# Editing a nanobody against a DUF192 domain-containing protein

The target was a DUF192 domain-containing protein from the Terrabacteria group.

Target sequence: MLTVEVAETDEDRAQGLMGRTSLPDDHGMVFIFFEEHLGGFWMKNTLIPLSIAFFGQDGEILDILDMKPCKKDPCPTYDPGVSYWGALEVNRGAFGAWGVSVGDRIRMN

Starting nanobody, numbered sequentially along the chain: EVQLVESGGGLVQTGDSLRLSCAASGSGLSSKAMAWFRQAPGKQRELVARVTPDLITNYADFAKVRFTISRDTAKQTVYLQMSSLRPEDTAVYYCAVEFGPIFYWGQGTQVTVSS

This is the structural model for those sequences.
Amino acid sequence: MLTVEVAETDEDRAQGLMGRTSLPDDHGMVFIFFEEHLGGFWMKNTLIPLSIAFFGQDGEILDILDMKPCKKDPCPTYDPGVSYWGALEVNRGAFGAWGVSVGDRIRMN
Amino acid sequence: EVQLVESGGGLVQTGDSLRLSCAASGSGLSSKAMAWFRQAPGKQRELVARVTPDLITNYADFAKVRFTISRDTAKQTVYLQMSSLRPEDTAVYYCAVEFGPIFYWGQGTQVTVSS
């Protein structure tokens, strides 16, 4: 069972996990765009290593990437190469520890 | 909803200049940094230039001399003036807006520089 913070507004999404020095192992942040999003993520001002799962409107995981903290431009960007409905960020390696992979389905209640 | 539409790309010769434009729409864009990225075949997307709402600019090393980013906040438009183009500048150029950890980008405009 994963406890998530939900980033649904432009303001919430703009903050993300920036500045956090830790994230509990059973916690994450889910970003919901409410439309097919064409774009990517970067780790600028994000201080902890994360993994990200990009998912479709039905919750199917489309791609999982590991991401490194970045303090100085230019920062690398991360995207699944397709549009997506949302993304879930967790501590790096957590999806592997949970046995979660591409094709699994995220459900939110 | 954020939409970005790039234009101004095309086929040019080495030494030519070209001006790219990006029309942006959506709420809250006047307070966000905007940027141009490029992606050549088989390479990662890389930053070209970035401009803040306060008109502070940052350039990749390859762009510092030859490229200028500018921004018209009233029109929600960002430009990339490219001069002294070289074959290695051949890429799809993407306009982007930064929302913290998230980018929105358009579908890109192709720039091809022949020798």

Every structure and binding outcome here came from computation rather than experiment.

## The CDR3 loop and CDR2 position 55

The first design combined p.Ile102Thr and p.Tyr104His, and it ranked worse than the starting template. Binder Ile102 had nestled against target Arg13, Phe31, Phe33 and Phe41, with Tyr104 resting on target His37. The edited nanobody could not be placed reliably. Polar threonine plausibly suited that aromatic patch poorly, but neither edit was tested alone.

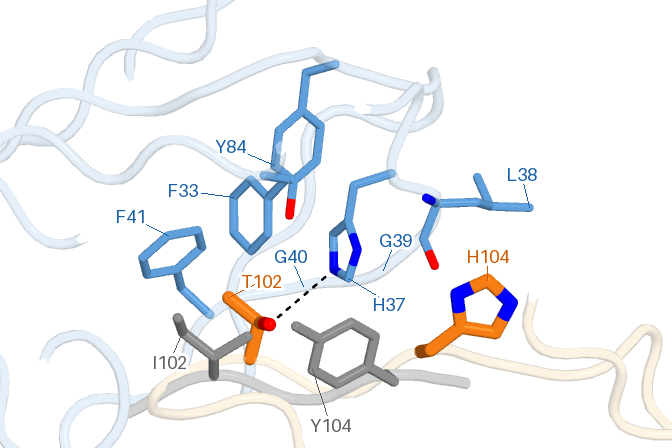
Edits p.Ile102Thr and p.Tyr104His, with old side chains gray, new ones orange, and target residues including Phe33, His37 and Phe41 blue. Each close-up shows one of several predicted models, with close polar atoms joined by dashes; a bond that most other predictions lack is treated as absent in the text.

With p.Leu55Gly and p.Phe99Ile, the next design came out ahead in the prediction. Binder position 55 had no consistent target contact before or after, while position 99 traded contact with target Asp10 for Ala14, a nonpolar partner better matched to isoleucine. The gain could not be assigned to either edit, and both entered the template.

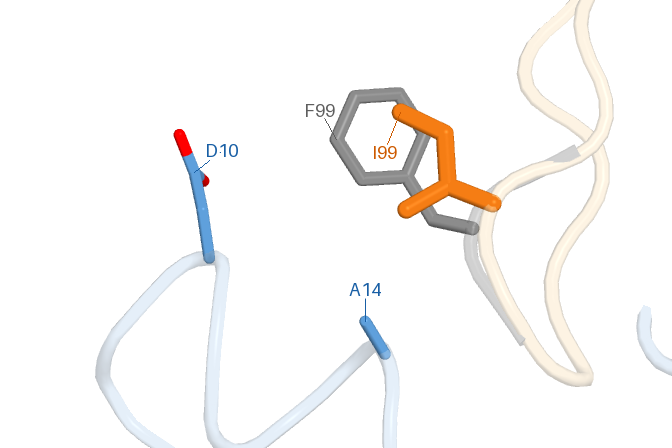
Edit p.Phe99Ile beside target Asp10 and Ala14.

The edit p.Gly100Leu was predicted to bind more weakly. Binder Gly100 had only grazed target Ala14, Met18 and Trp42, and leucine left the binding arrangement uncertain. There may have been little room for a side chain, or the loop may have needed glycine's backbone freedom.

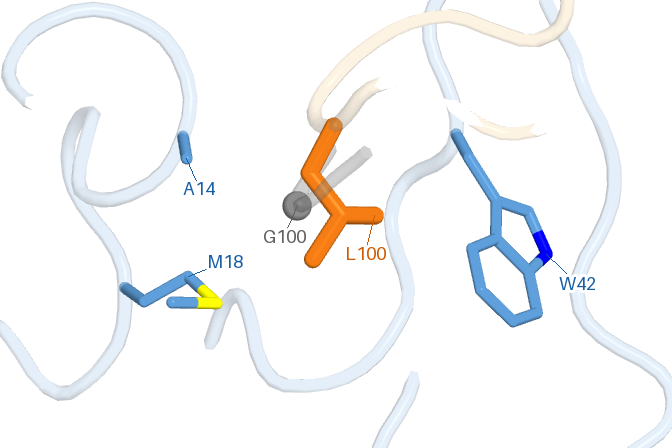
Edit p.Gly100Leu with target Ala14, Met18 and Trp42.

At the same position, p.Gly100Val ranked far worse, again without a dependable model of the complex. Valine is smaller than leucine but branches next to the backbone, so its larger penalty suggested that backbone shape mattered beyond bulk alone. The template kept Gly100.

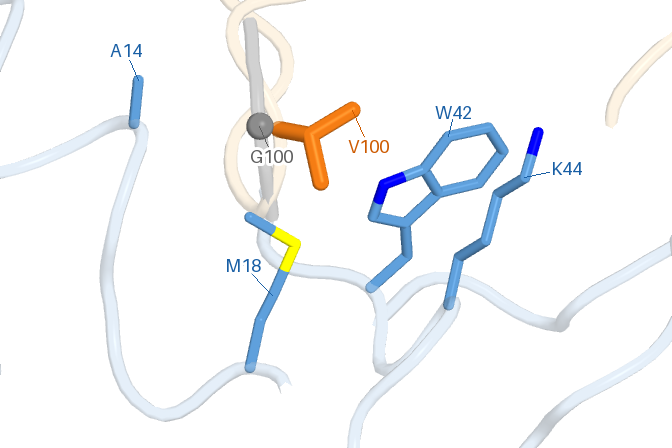
Edit p.Gly100Val with target Ala14, Met18, Trp42 and Lys44.

Pairing p.Pro101Ser with p.Phe103Trp left the prediction about level. Binder Ser101 kept proline's backbone hydrogen bond to target Trp42 and replaced its packing against Ala14 with hydrogen bonds to the Arg13 and Ala14 backbone. Binder Trp103 reproduced phenylalanine's contacts, including packing with target Trp42 and Thr77, while Ile99 lost its contact with target Ala14. Gains and losses may have cancelled, and neither edit was kept.

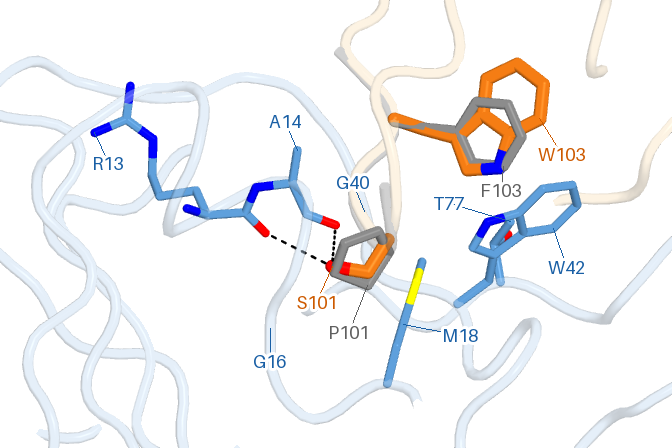
Edits p.Pro101Ser and p.Phe103Trp with target Arg13, Ala14, Trp42 and Thr77.

The design carrying p.Ile102Pro fell far behind in the prediction. No trustworthy placement emerged to replace binder Ile102's fit against target Arg13 and the three phenylalanines. Proline has a shorter reach and restricts the backbone, and either property could have been responsible.

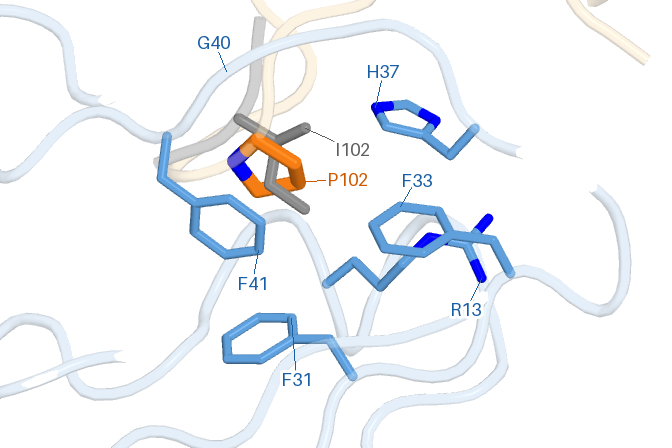
Edit p.Ile102Pro with target Arg13, Phe31, Phe33 and Phe41.

For p.Tyr104Phe, predicted binding was essentially unchanged. The binder's ring still lay against target Phe33 and His37, although removing the hydroxyl cost a hydrogen bond to target Arg13. That bond apparently contributed little. The template retained tyrosine.

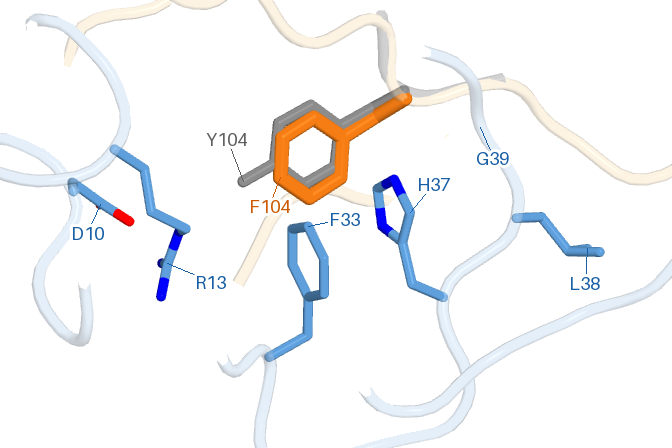
Edit p.Tyr104Phe with target Arg13, Phe33 and His37.

Next came p.Pro101Lys, which was predicted to bind more tightly. Binder Lys101 kept the backbone bond to target Trp42 and added one to Ala14. Its long hydrocarbon stem ran along target Met18, Phe31 and Phe41, and its charged tip formed a salt bridge with Glu89. This match of nonpolar and charged surfaces probably outweighed the contacts that binder Ile99 and Ile102 lost with target Ala14 and Phe31, respectively. Lys101 joined the template.

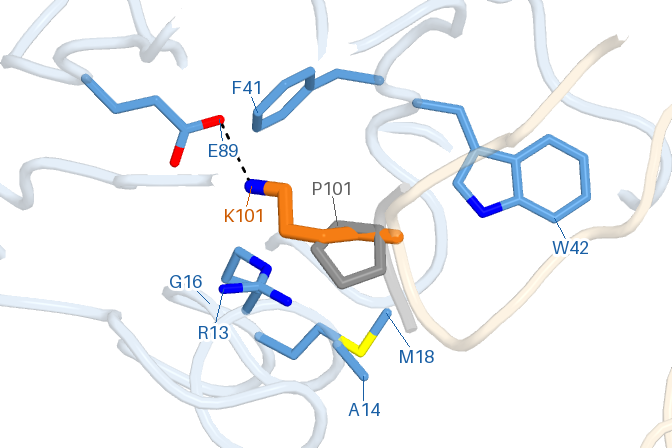
Edit p.Pro101Lys with target Ala14, Met18, Phe41, Trp42 and Glu89.

## Around target Gly40 and Trp42

Together, p.Ile99Phe and p.Phe103Leu ranked better. The restored binder Phe99 merely brushed target Asp10 and Ala14. Binder Leu103 preserved the backbone bonds to target His37 and Gly40 and the packing against Gly40 and Trp42, but lost Thr77. Elsewhere, binder Trp105 reached target Thr77 and Gln107 reached Leu38, while the salt bridges from binder Arg45 and Arg50 to target Asp79 and Asp73 disappeared. These mixed changes did not clearly explain the gain. Both edits were carried forward.

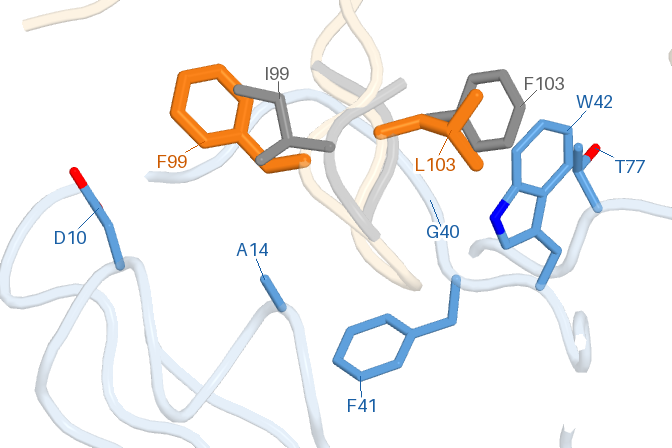
Edits p.Phe103Leu and p.Ile99Phe with target Asp10, Ala14, Gly40 and Trp42.

Introducing p.Leu103Arg was expected to hurt greatly. Arginine kept the backbone bonds and touched target Trp42 and Thr77, but lost the packing against Gly40. Binder Glu98 also lost its packing with target Trp42, and binder Phe37 with Thr77, though Trp105 gained a hydrogen bond to target Asp79. A charge without a salt-bridge partner was probably costly on this largely nonpolar surface.

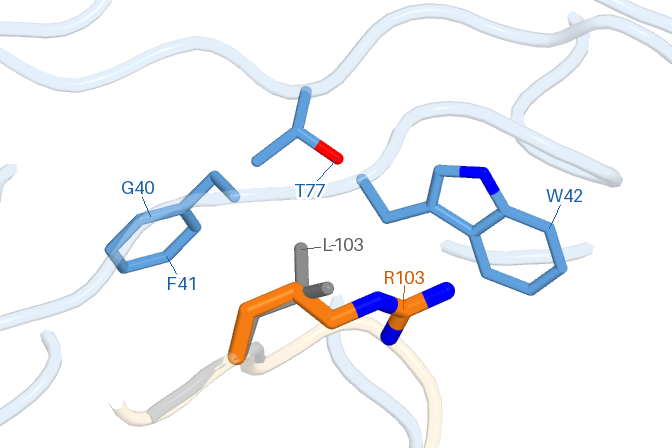
Edit p.Leu103Arg with target Gly40, Phe41, Trp42 and Thr77.

The p.Glu98Ser design was predicted to bind much worse. Binder Glu98 had leaned on target Trp42 and formed a salt bridge with Lys44, whereas serine, presumably too short, made no lasting contact. Binder Gly100 also lost its backbone bond to target Trp42, and Gln107 its contact with target Leu38.

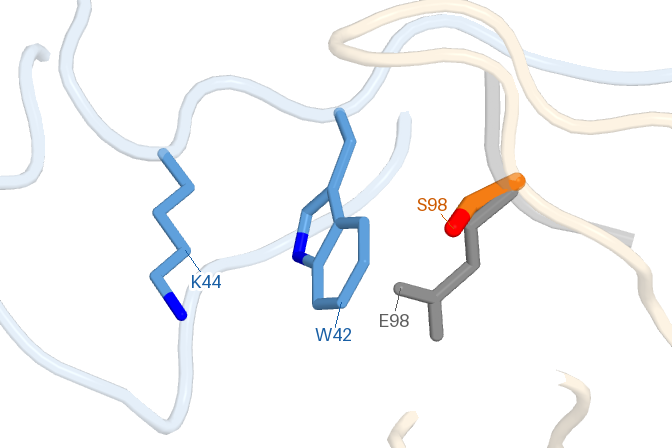
Edit p.Glu98Ser with target Trp42 and Lys44.

Another edit at that position, p.Glu98Tyr, came out ahead in the prediction. Tyrosine also gave up the Lys44 salt bridge and the same Gly100 and Gln107 contacts, but it stayed against target Trp42. Binder Arg45 and Arg50 regained their salt bridges, and Arg50 no longer sat near the like-charged target Lys44. Comparison with serine suggested that covering Trp42 mattered more than keeping the negative charge. Tyr98 became part of the template.

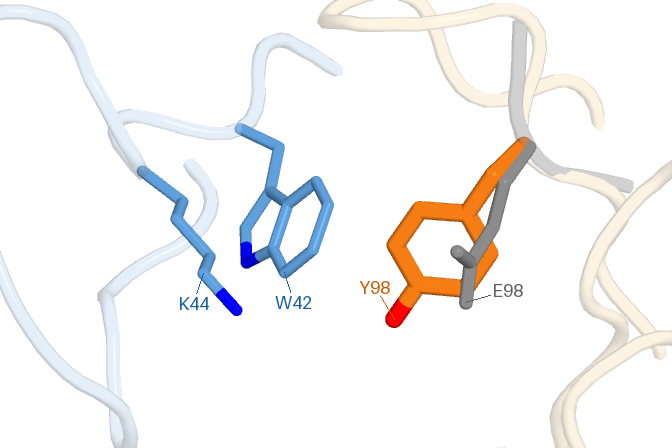
Edit p.Glu98Tyr with target Trp42 and Lys44.

Combining p.Ile102Val and p.Leu103Trp ranked far worse. The shorter binder Val102 no longer reached target Phe31, while Trp103 contacted the same residues as leucine. The small contact change did not fully explain so large a drop. Tryptophan had appeared earlier in a neutral pair, which cast some suspicion on valine, but that was a different template.

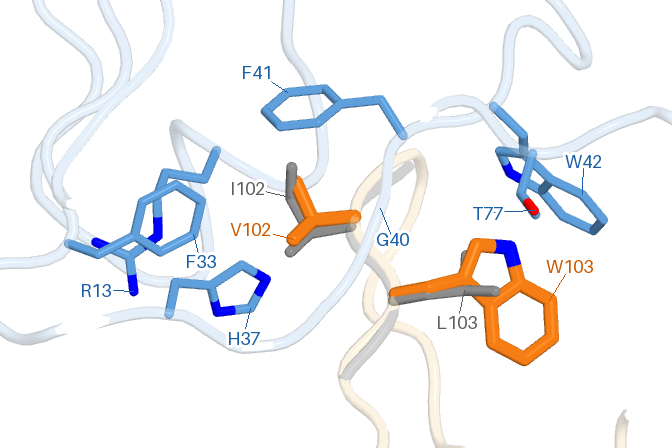
Edits p.Leu103Trp and p.Ile102Val with target Phe33, Phe41, Trp42 and Thr77.

## CDR2 position 50 and CDR3 positions 102 to 104

With p.Arg50Lys and p.Ile102Asp, the nanobody was predicted to bind far more weakly, and its position on the target was unresolved. Binder Arg50 had paired with target Asp73, something lysine could in principle also do. Placing a carboxylate among the target's phenylalanines seemed the likelier problem, although the edits were not separated.

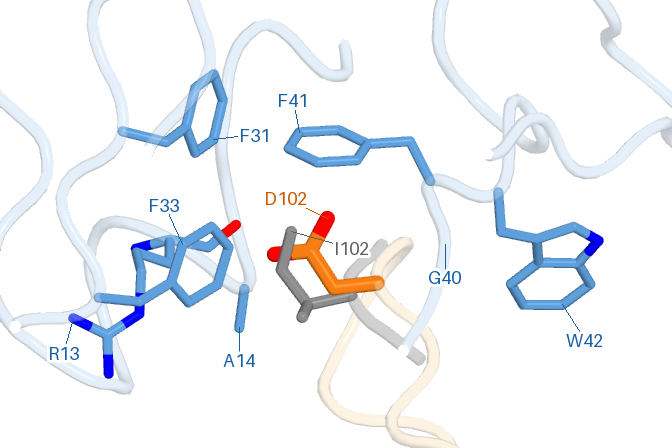
Edit p.Ile102Asp, laid onto the earlier design's pose, with target Arg13, Phe31, Phe33 and Phe41.

The pair p.Arg50Tyr and p.Leu103Gly landed far behind in the prediction. Binder Tyr50 replaced the salt bridge to target Asp73 with a hydrogen bond and packing. Binder Gly103 kept its backbone bonds but had no side chain to cover target Gly40, Trp42 and Thr77. Either loss could have mattered, and new contacts between binder Tyr98 and target Thr77 evidently did not compensate.

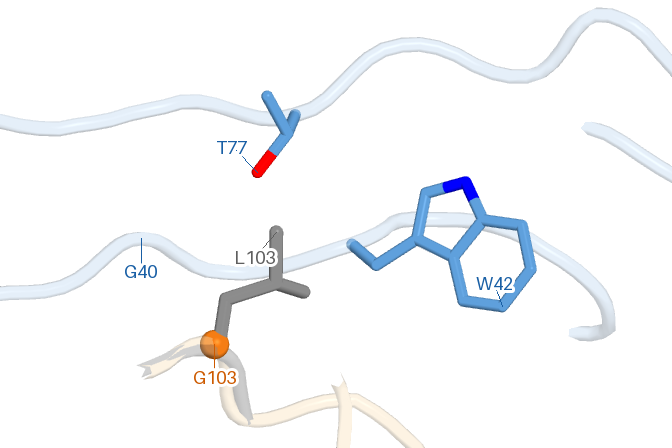
Edit p.Leu103Gly with target Gly40, Trp42 and Thr77.

The design with p.Leu103Tyr and p.Tyr104Gln ranked much worse. Binder Tyr103 gained target Gly39, Phe41 and a hydrogen bond to Asp79, but left Trp42, which binder Arg50 now touched. Binder Gln104 only skimmed target His37, where the ring had rested, and Trp105 lost its packing with target Gly40. The new hydrogen bond may have been a poor trade for the lost packing, though neither edit could be singled out.

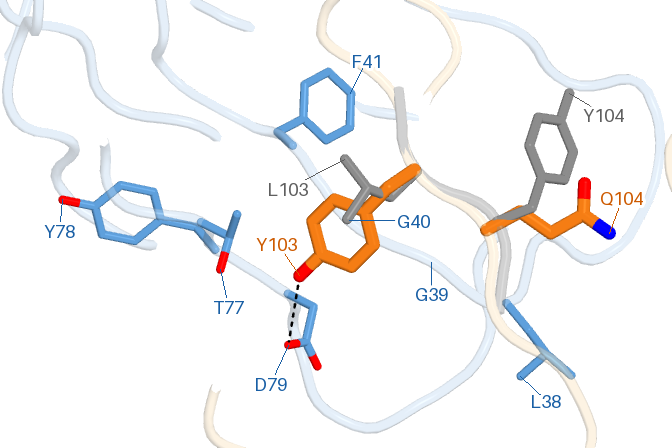
Edits p.Leu103Tyr and p.Tyr104Gln with target Leu38, Gly39, Gly40, Phe41 and Asp79.

## The whole interface

The best design overall carried p.Leu55Gly, p.Glu98Tyr, p.Pro101Lys and p.Phe103Leu. It was predicted to bind far better than the starting nanobody, with a confidently modelled interface.

Final sequence: EVQLVESGGGLVQTGDSLRLSCAASGSGLSSKAMAWFRQAPGKQRELVARVTPDGITNYADFAKVRFTISRDTAKQTVYLQMSSLRPEDTAVYYCAVYFGKILYWGQGTQVTVSS

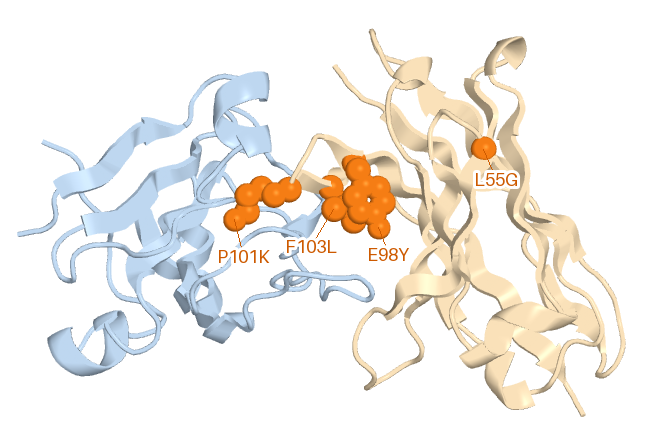
The final complex, with the target pale blue, the binder pale orange and side chains that differ from the start as orange spheres.

The predictions favored a binder whose CDR3 backbone bonded along target Leu38 to Trp42 while its side chains covered the nearby aromatic surfaces. Binder position 98 did best with tyrosine against target Trp42, and position 100 with glycine. Position 101 favored lysine, long enough to pass the target's phenylalanines and reach Glu89. No design replacing binder Ile102 matched its template, pointing to a need for a full-sized hydrophobic side chain there. Leucine at 103 and an aromatic ring at 104 accompanied the best results. Binder Trp105 lay across target Leu38 to Gly40 but was never varied, and Arg45 and Arg50 paired with target Asp79 and Asp73.

The single edits that the predictions most clearly disfavored were serine at binder position 98, leucine or valine at 100, proline at 102 and arginine at 103. Paired edits also argued, less certainly, against shorter or polar residues at 102, removing the side chain at 103, and glutamine at 104.